The binder covers a patch of helix and loop on its target, a bacterial carboxymuconolactone decarboxylase-like domain-containing protein. It is an antibody Fv with a heavy chain (HC) and a light chain (LC), each numbered sequentially rather than by an antibody scheme. Every structure and binding verdict here comes from computation, not experiment.

Target sequence: MGLIPKFFQLFPKEGLAGAWSEFKGLQLNPFTALNGKQKELIGLGVAAQIPCGYCIYFHRSAAKLYEATDREMNEALAVAADVRHWSTIFHGPQIDFASFKKDADQMLKNSSQRQLQS

Starting binder: VH: QVQLVESGGGVVQPGGSLRLSCAASGFTSDDYNSHWVRQVPGKGLEWVAIIMDEEDPKYYADSVQGRFTISRDNSKKTLFLRMNSLRAEDTAVYYCAKDEDILSGLEYWGQGTLVTVSS VL: DIQMTQSPSTLSASVGDRVTITCRASQGVGKFLAWYQQKPGKAPKLLIYKASTLQSGVPSRFSGSGSGTEFTLTITSLQPEDFATYYCQQLESFYTFGQGTKVEIK

Predicted complex (target, then binder):
């Protein structure tokens, strides 16, 4: 992937080199902390929430290049949907954040203690 | 046509410093990522560092992180590896290498320069 | 950290033999795998990239296959110039090389 794809060249020429550099440095870079599969599954979850058909196509195709299975892609989508689900549940009633934090901290503490017992 | 030539290898004491250079010639563009790869004589290969073709992002193997610095000059024709706090296990032949596609492999290699870290 | 393990470590063969070298990754690397040939005193030479694509100028007797965690380099008719050490390299997350396979004359 040395050449800038044609659809990237719609970006204004003054910023095109920077935009391409950002994409290569993040999406096409095996030296980032997240590996390729992790990044493409994150992109798929975000793309589905927008929604962006171009982005969905790209991230599914790229995730398959990193050997993401249909099951893994569906799980990434389910996690994205779950975030949306709970976002509605928390914001609709305008729940108190301090109360939420206390409950979340306890839930995560309980989960951690179970892992240590196993 | 294309050529990579390393220099600056030698014998150095533990804790010492050394700067390797790699001169590139015959390349028609500077769209190449540049790497250092090392090989203990008679042993396998170990990737050491990369400097990418734009904005110069740099990454290092864990074994050299914080001790080595990859860089290049403004013309992008000379690649450097500054090695500090050298250890006996840094003894190796050091190759510079270039790729056109970071996910495909190292197409271009120099001849290597030997670094020996010994008392 | 993705560990690459080659087998065998050393292989004795005769000119004309079919030679197979295996490379295993500790976790999936997709098709992001390269093969190199190295002769004594020389730098490695890229043979195959993206698991199965032959680098320009590499003889057609070389081929690569595999994906994920298991990969194979095959030489279908070993020539005198093919006695060398062969390395695999994953490029999925940082770069790591296999320990090498030395192909020796029998």
């Amino acid at each position: 992937m040395g050449l800038i794809p044609k659809f990237f060249q719609l970006f204004p020429k003054e910023g095109l080199a920077g935009a391409w550099s950002e994409f290569k440095g993040l999406q096409l870079n095996p030296f980032t902390a997240l590996n390729g599969k992790q990044k493409e599954l994150i992109g798929l979850g975000v793309a589905a929430q927008i929604p962006c058909g171009y982005c969905i196509y790209f991230h599914r195709s790229a995730a398959k290049l990193y050997e993401a299975t249909d099951r893994e892609m569906n799980e990434a989508l389910a996690v994205a949907a779950d975030v949306r689900h709970w976002s509605t549940i928390f914001h609709g009633p305008q729940i108190d954040f301090a109360s939420f934090k206390k409950d979340a901290d306890q839930m995560l503490k309980n989960s951690s203690q179970r892992q240590l017992q196993s | 046509q294309v050529q990579l030539v390393e220099s600056g290898g030698g014998v150095v004491q533990p804790g010492g410093s050394l700067r390797l250079s790699c001169a590139a010639s015959g390349f028609t563009s500077d769209d190449y990522n540049s790497h250092w790869v090392r090989q203990v004589p008679g042993k396998g290969l170990e990737w050491v560092a990369i400097i990418m073709d734009e904005e110069d992002p740099k990454y290092y193997a864990d074994s050299v992180q914080g001790r080595f610095t990859i860089s290049r000059d403004n013309s992008k024709k000379t690649l450097f590896l500054r090695m500090n706090s050298l250890r006996a296990e840094d003894t190796a032949v050091y190759y510079c290498a270039k790729d056109e596609d970071i996910l495909s492999g190292l197409e271009y290699w120099g001849q290597g320069t030997l670094v020996t870290v010994s008392s | 950290d993705i560990q690459m393990t080659q087998s065998p470590s050393t292989l004795s063969a005769s000119v004309g033999d079919r030679v197979t070298i295996t490379c295993r990754a500790s976790q999936g690397v997709g098709k992001f795998l390269a093969w190199y040939q190295q002769k004594p005193g020389k730098a490695p030479k890229l043979l195959i990239y993206k698991a199965s694509t032959l680098q320009s100028g590499v003889p057609s007797r070389f081929s690569g296959s595999g994906s994920g965690t298991e990969f194979t380099l095959t030489i279908t008719s070993l020539q005198p110039e093919d006695f060398a050490t062969y390395y695999c390299q994953q490029l999925e997350s940082f770069y790591t090389f296999g320990q090498g396979t030395k192909v020796e004359i029998k």

In the starting model, target P30 and F31 sit in a loop between the antibody chains. The HC also reaches target S21 and K24 on one helix, while the LC meets L65 and Y66 on another. Each variant is compared with the parent sequence, the best design up to that point. Swaps come in pairs, so blame or credit is usually shared.

Would dropping LC G30R + LC F94L mean missing a better binder? No, predicted binding falls steeply. In the parent, LC G30 in CDR-L1 grazes target L65 and E67, while LC F94 in CDR-L3 rests on target F31 and makes a backbone hydrogen bond with P30. The variant cannot be placed reliably, so its contacts are unknown. Arginine may be too bulky, or leucine a poor substitute for a ring.

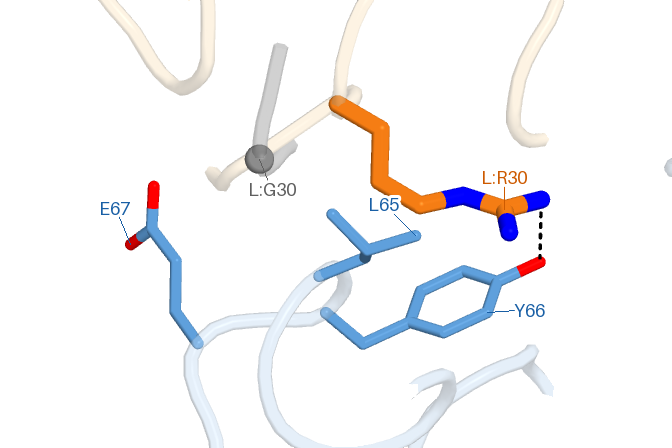
LC G30R is shown near target L65, Y66 and E67, with the old side chain gray, the new one orange and target residues blue. Throughout, dashed lines are the polar contacts of just the one model drawn; the text goes by what most predictions agree on, which may be fewer bonds.

Might HC Y59R + LC S93G be expected to bind more poorly? Yes, much more poorly. HC Y59 in CDR-H2 hydrogen-bonds to target N29 and leans on F31, whereas LC S93 only brushes P30. No trustworthy pose emerges for the variant. Arginine can donate hydrogen bonds but lacks tyrosine's aromatic face, and glycine may loosen CDR-L3.

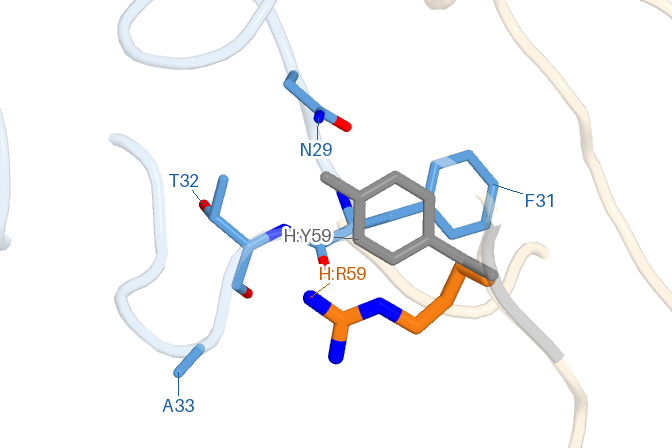
HC Y59R, laid onto the parent's pose, is shown with target N29, F31 and T32.

What is the verdict on HC I102H + LC F94T: tighter, looser or the same? Far looser, by prediction. HC I102 in CDR-H3 lies against target P30 and F31, and LC F94 meets the same pair. The model finds no dependable placement after these swaps. Both bring polar groups to a greasy patch, a plausible cause.

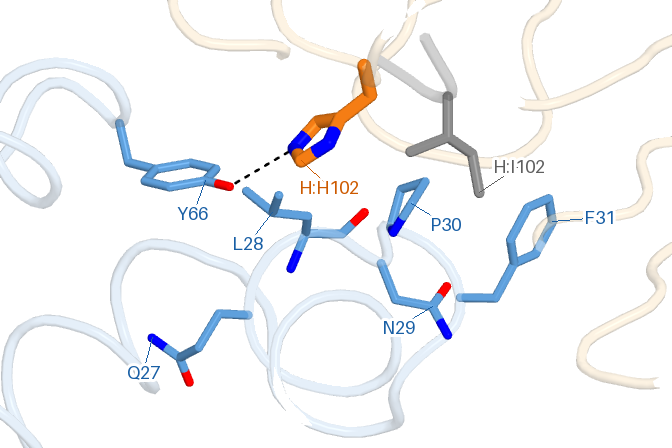
HC I102H is shown with target L28, N29, P30 and F31.

Is binding enhanced by LC S93A + LC Y95R? No, it is predicted to diminish. LC S93 has little contact to lose, but its CDR-L3 neighbor Y95 presses against target F31. The variant's pose is uncertain, though a charge beside that nonpolar ring would probably be costly.

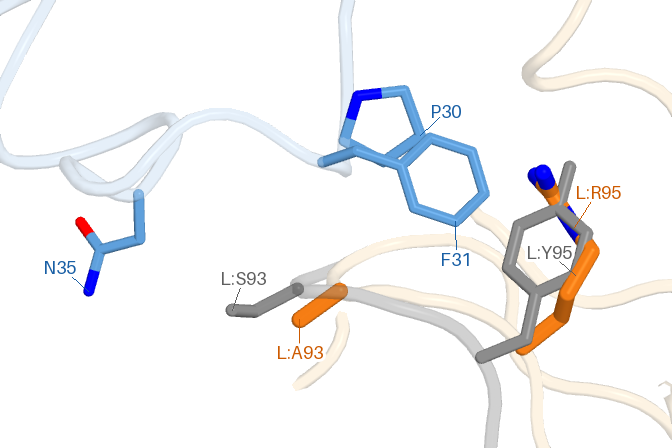
LC Y95R and LC S93A are shown with target P30, F31 and N35.

Is a colleague right that HC E55G + HC P57N binds more poorly than the parent? No, it is predicted to bind more strongly, and it becomes the parent sequence. Neither CDR-H2 position holds a lasting contact beforehand. HC G55 still has none, but HC N57 hydrogen-bonds to the backbone of target S21. HC E54 gains a salt bridge with target K24, and HC M52 moves from N29 to K24, although LC G68 loses its bond to target E67. Removing proline and adding glycine may let the loop settle against the helix.

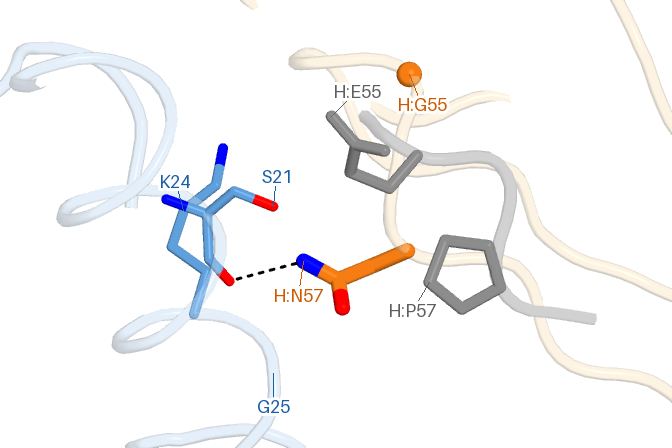
HC P57N and HC E55G are shown with target S21, K24 and G25.

Would leaving out HC D53P + HC D56T cost us a better binder? No, modelled binding declines. HC D53 forms a salt bridge with target K24, and HC D56 hydrogen-bonds to S21. Neither replacement keeps a steady hold, and HC E54 loses both target residues too. HC D31 picks up K24, but that apparently cannot make up for detaching this part of CDR-H2.

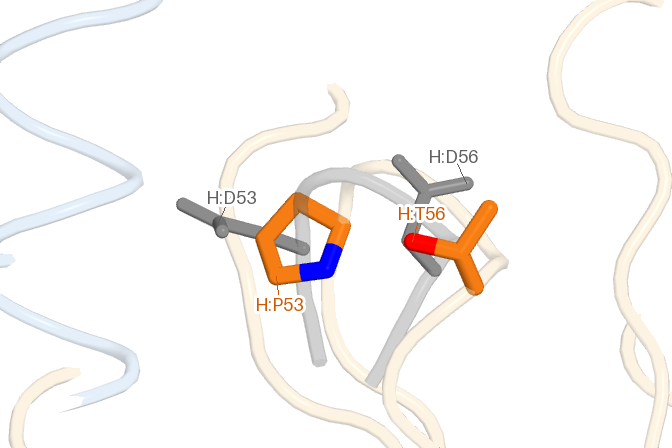
HC D53P and HC D56T are shown with the old binder laid onto the new pose and no target residue near enough to draw.

Should we expect poorer binding from HC D53E + HC L103I? Yes, poorer binding is expected. HC E53 preserves the salt bridge to target K24, but HC E54 loses its own, and HC N57 lets go of S21. In CDR-H3, HC L103 covers target L28 and P30, while isoleucine keeps only P30. Conserving charge and hydrophobicity seems insufficient when length and branching change.

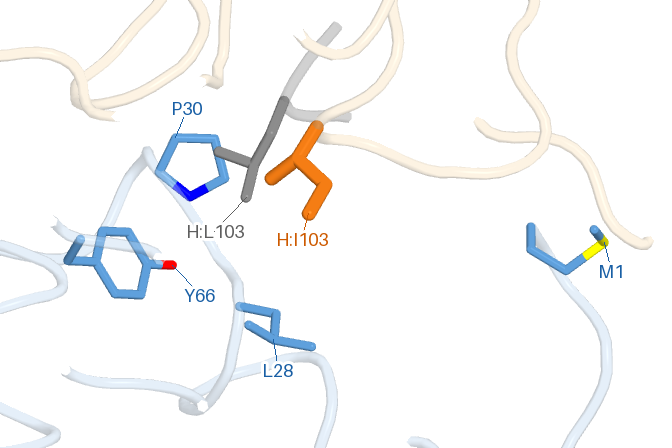
HC L103I is shown with target L28, P30 and Y66.

Is HC L103I + LC Y95F tighter, looser or the same? Looser, in the model. This time HC I103 leaves target L28 and P30 and merely skims L65. LC F95 keeps target F31 and adds P30, but HC I102 slips off F31 and HC E54 loses its salt bridge. A new backbone bond from HC E100 to target G2 does not rescue it. The recurring isoleucine is suspect, so the missing hydroxyl cannot be judged alone.

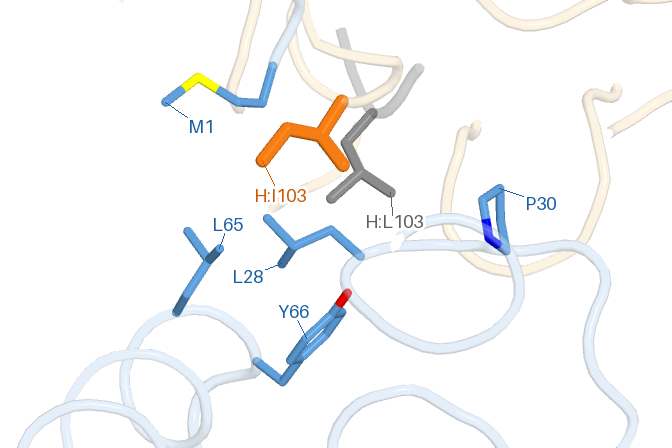
HC L103I is shown with target L28, P30, L65 and Y66.

Does LC G30A + LC F94W enhance binding? Yes, the prediction improves, and both swaps join the parent sequence. Where glycine grazes target E67, LC A30 nestles against Y66 and E67. LC W94 keeps the backbone bond to target P30 and the contact with F31, and adds a hydrogen bond to the T32 backbone. Tryptophan plausibly suits this spot because it combines a broad ring with an NH donor. LC E92 also gains a bond to the backbone of target G36.

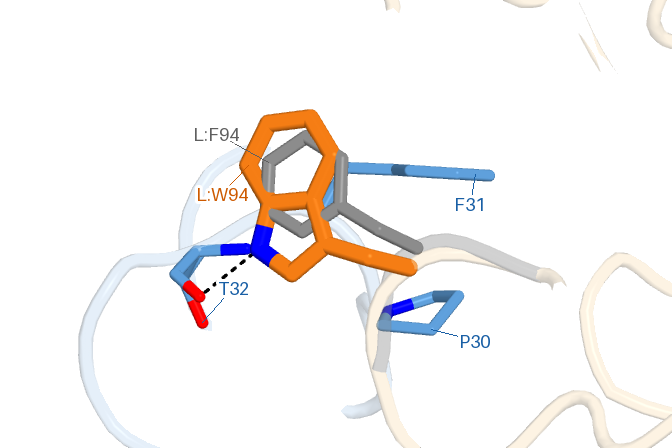
LC F94W is shown with target P30, F31 and T32.

Is it true that LC L91F + LC Y95W binds more poorly than the parent? Yes, according to the prediction. LC position 91 only brushes target P30 with either side chain, and W95 covers P30 and F31 just as Y95 now does. Meanwhile HC L103 loses target P30 and HC M52 loses K24. The larger CDR-L3 rings reach nothing new and may crowd the HC.

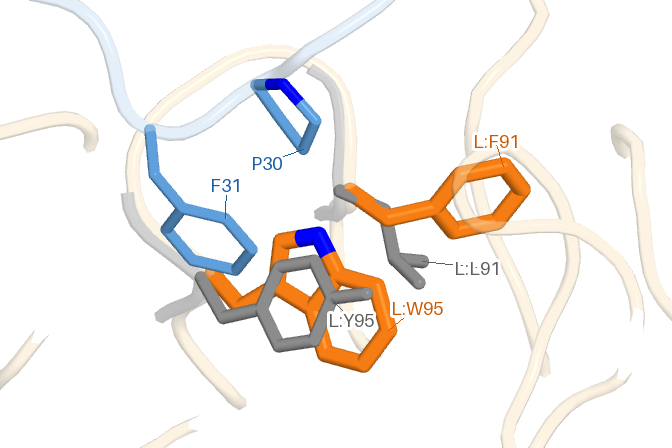
LC Y95W and LC L91F are shown with target P30 and F31.

If we discard HC N57G + LC Y95N, do we miss a better binder? No, computed binding drops sharply. HC G57 gives up the bond to the backbone of target S21, and the smaller LC N95 keeps F31 but loses P30. HC M52 also leaves target K24, and HC E54 comes off S21. Despite a new bond from LC S67 to target E67, trimming both side chains seems to remove too much support.

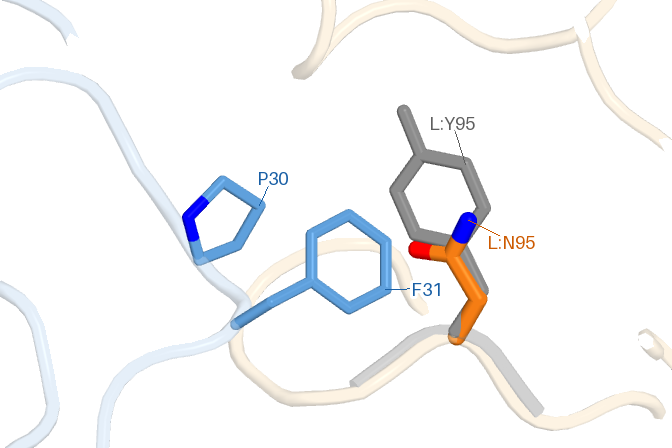
LC Y95N is shown with target P30 and F31.

Might HC I50Y + LC W94F be expected to bind more poorly? Yes, by a wide margin. HC Y50 in CDR-H2 touches target F31 as isoleucine does. LC F94 also keeps F31, but the bonds to the P30 and T32 backbones disappear, and HC I102 loses F31. Since phenylalanine makes the P30 bond in the starting design, the bulky tyrosine may be disturbing the fit too.

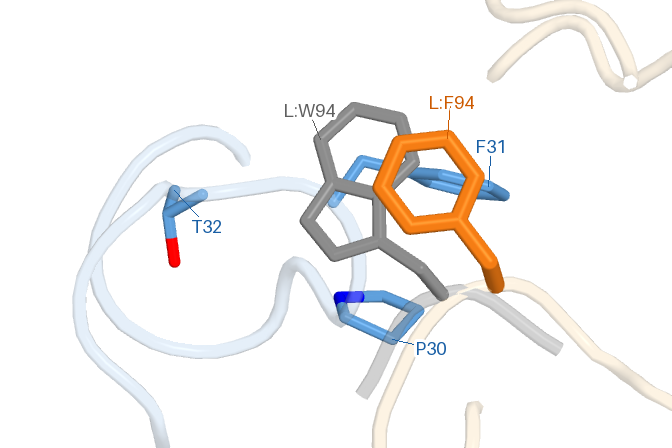
LC W94F is shown with target P30, F31 and T32.

How does HC N57Y + LC A30N come out: tighter, looser or the same? Much looser, as modelled. HC Y57 keeps the backbone bond to target S21, adds a bond to its side chain and lies against G25. LC N30 meets target Y66 and E67 as alanine does. Elsewhere, contacts with target K24 are reshuffled, HC E54 leaves S21 and HC L103 leaves L28. These changes do not clearly explain so large a drop.

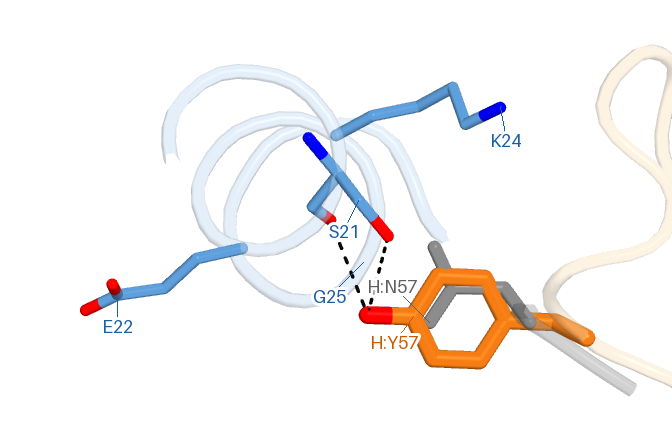
HC N57Y is shown with target S21, K24 and G25.

Is binding improved by HC I102F + LC E92S? No, it is predicted to weaken. HC F102 extends beyond target P30 and F31 to K24, L28 and N29, but the pose shifts, costing the HC E54 salt bridge and the HC N57 hydrogen bond. In CDR-L3, LC S92 only skims target P30, abandoning glutamate's contact with Y66 and its bond to G36. Wider contact at one position can apparently come at the expense of anchors elsewhere.

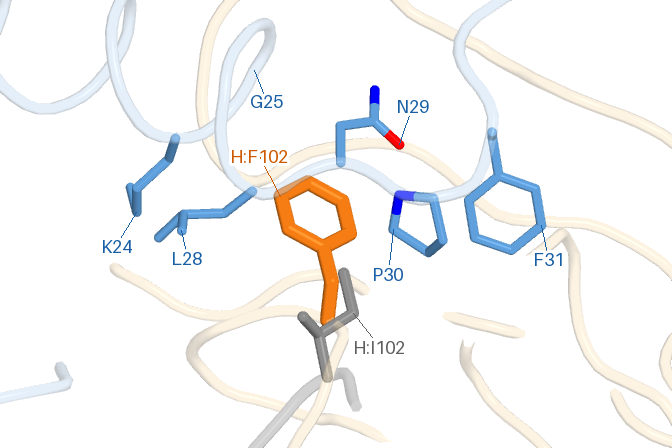
HC I102F is shown with target K24, L28, N29, P30 and F31.

Would you agree with a colleague that LC F32T + LC S93G binds more poorly than the parent? The prediction agrees, and the loss is large. LC F32 in CDR-L1 rests against target L65 and Y66, while LC S93 grazes P30. The variant has no reliable docked position. Threonine is probably too small and polar to replace the ring, although glycine at LC 93, seen in an earlier steep decline, may contribute.

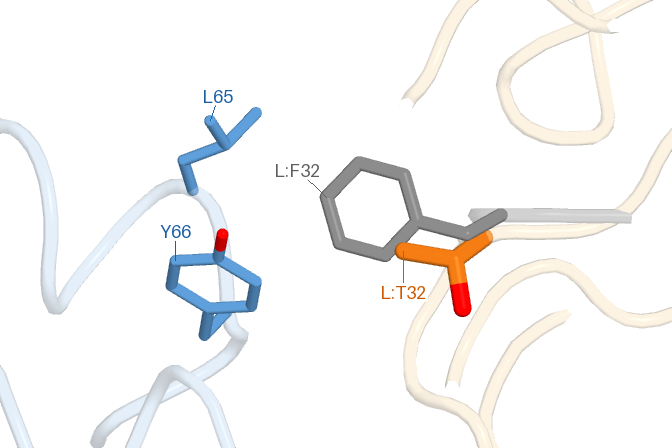
LC F32T is shown with target L65 and Y66.

Would setting aside HC N57V + LC S93T mean overlooking a better binder? No, predicted binding falls. Valine's side chain cannot hydrogen-bond, and HC V57 only brushes target S21, where asparagine bonds to the backbone. HC Y59 also lies less closely against target N29. LC T93 grazes target P30 much as serine does, so the lost bond is the more visible explanation.

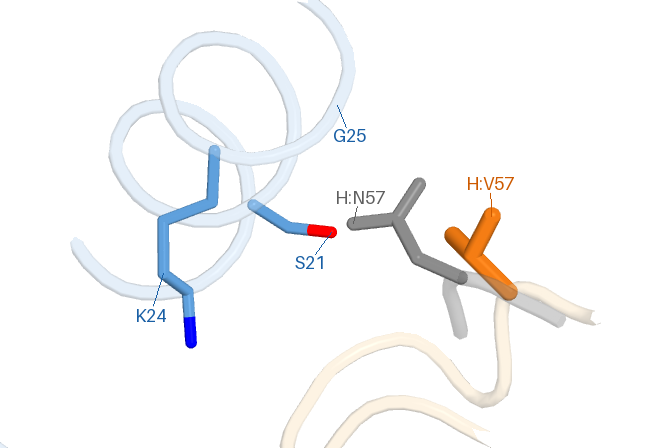
HC N57V is shown with target S21, K24 and G25.

Is poorer binding expected from HC L103V + LC L91I? Yes, far poorer. HC V103 has no lasting target contact, where leucine covers L28 and P30, and LC I91 remains marginal at P30. The bonds from LC E92 to target G36 and LC W94 to target T32 vanish, as does the HC E54 salt bridge. Like isoleucine, valine branches close to the backbone, which may suit HC 103 poorly.

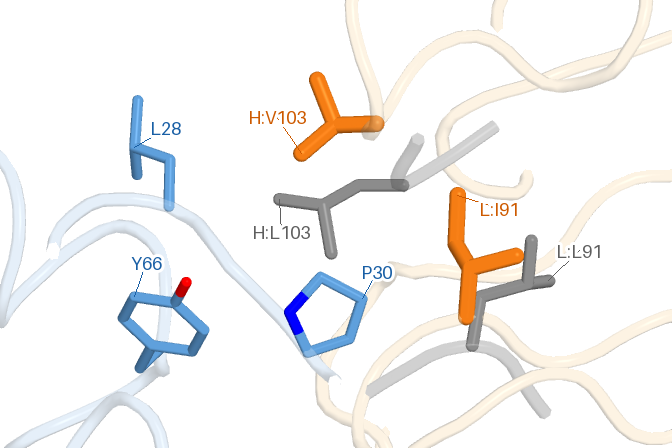
HC L103V and LC L91I are shown with target L28, P30 and Y66.

The best design overall carries HC E55G + HC P57N + LC G30A + LC F94W. It is predicted to bind far better than the start, with moderate confidence in the modelled interface.

Final binder: VH: QVQLVESGGGVVQPGGSLRLSCAASGFTSDDYNSHWVRQVPGKGLEWVAIIMDEGDNKYYADSVQGRFTISRDNSKKTLFLRMNSLRAEDTAVYYCAKDEDILSGLEYWGQGTLVTVSS VL: DIQMTQSPSTLSASVGDRVTITCRASQGVAKFLAWYQQKPGKAPKLLIYKASTLQSGVPSRFSGSGSGTEFTLTITSLQPEDFATYYCQQLESWYTFGQGTKVEIK

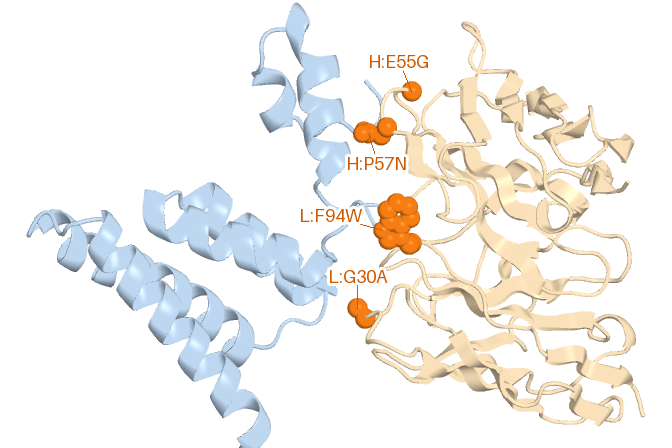
The whole final complex is shown with the target pale blue, the binder pale orange and side chains that differ from the start as orange spheres.

The predictions favor a fitted, largely nonpolar cradle for target P30 and F31, built from HC W47, I50, Y59 and I102 with LC W94 and Y95. Leucine at HC 103 extends it to target L28. Tyrosine at HC 59 and tryptophan at LC 94 combine rings with hydrogen bonds, to target N29 and T32 respectively.

On one flank, the models favor acidic HC D53 and E54 for target K24, and a compact hydrogen-bonding asparagine at HC 57 for S21, with glycine nearby at HC 55. On the other, they favor small LC A30 and aromatic LC F32 against the target's L65 to E67 stretch, with LC E92 reaching G36.

With the caution that no swap is tested alone, the predictions argue against putting charged or small polar side chains into the cradle, enlarging HC 50, HC 102 or LC 95, using isoleucine or valine at HC 103, or placing glycine at LC 93. An added contact looks most useful when the existing anchors stay in place.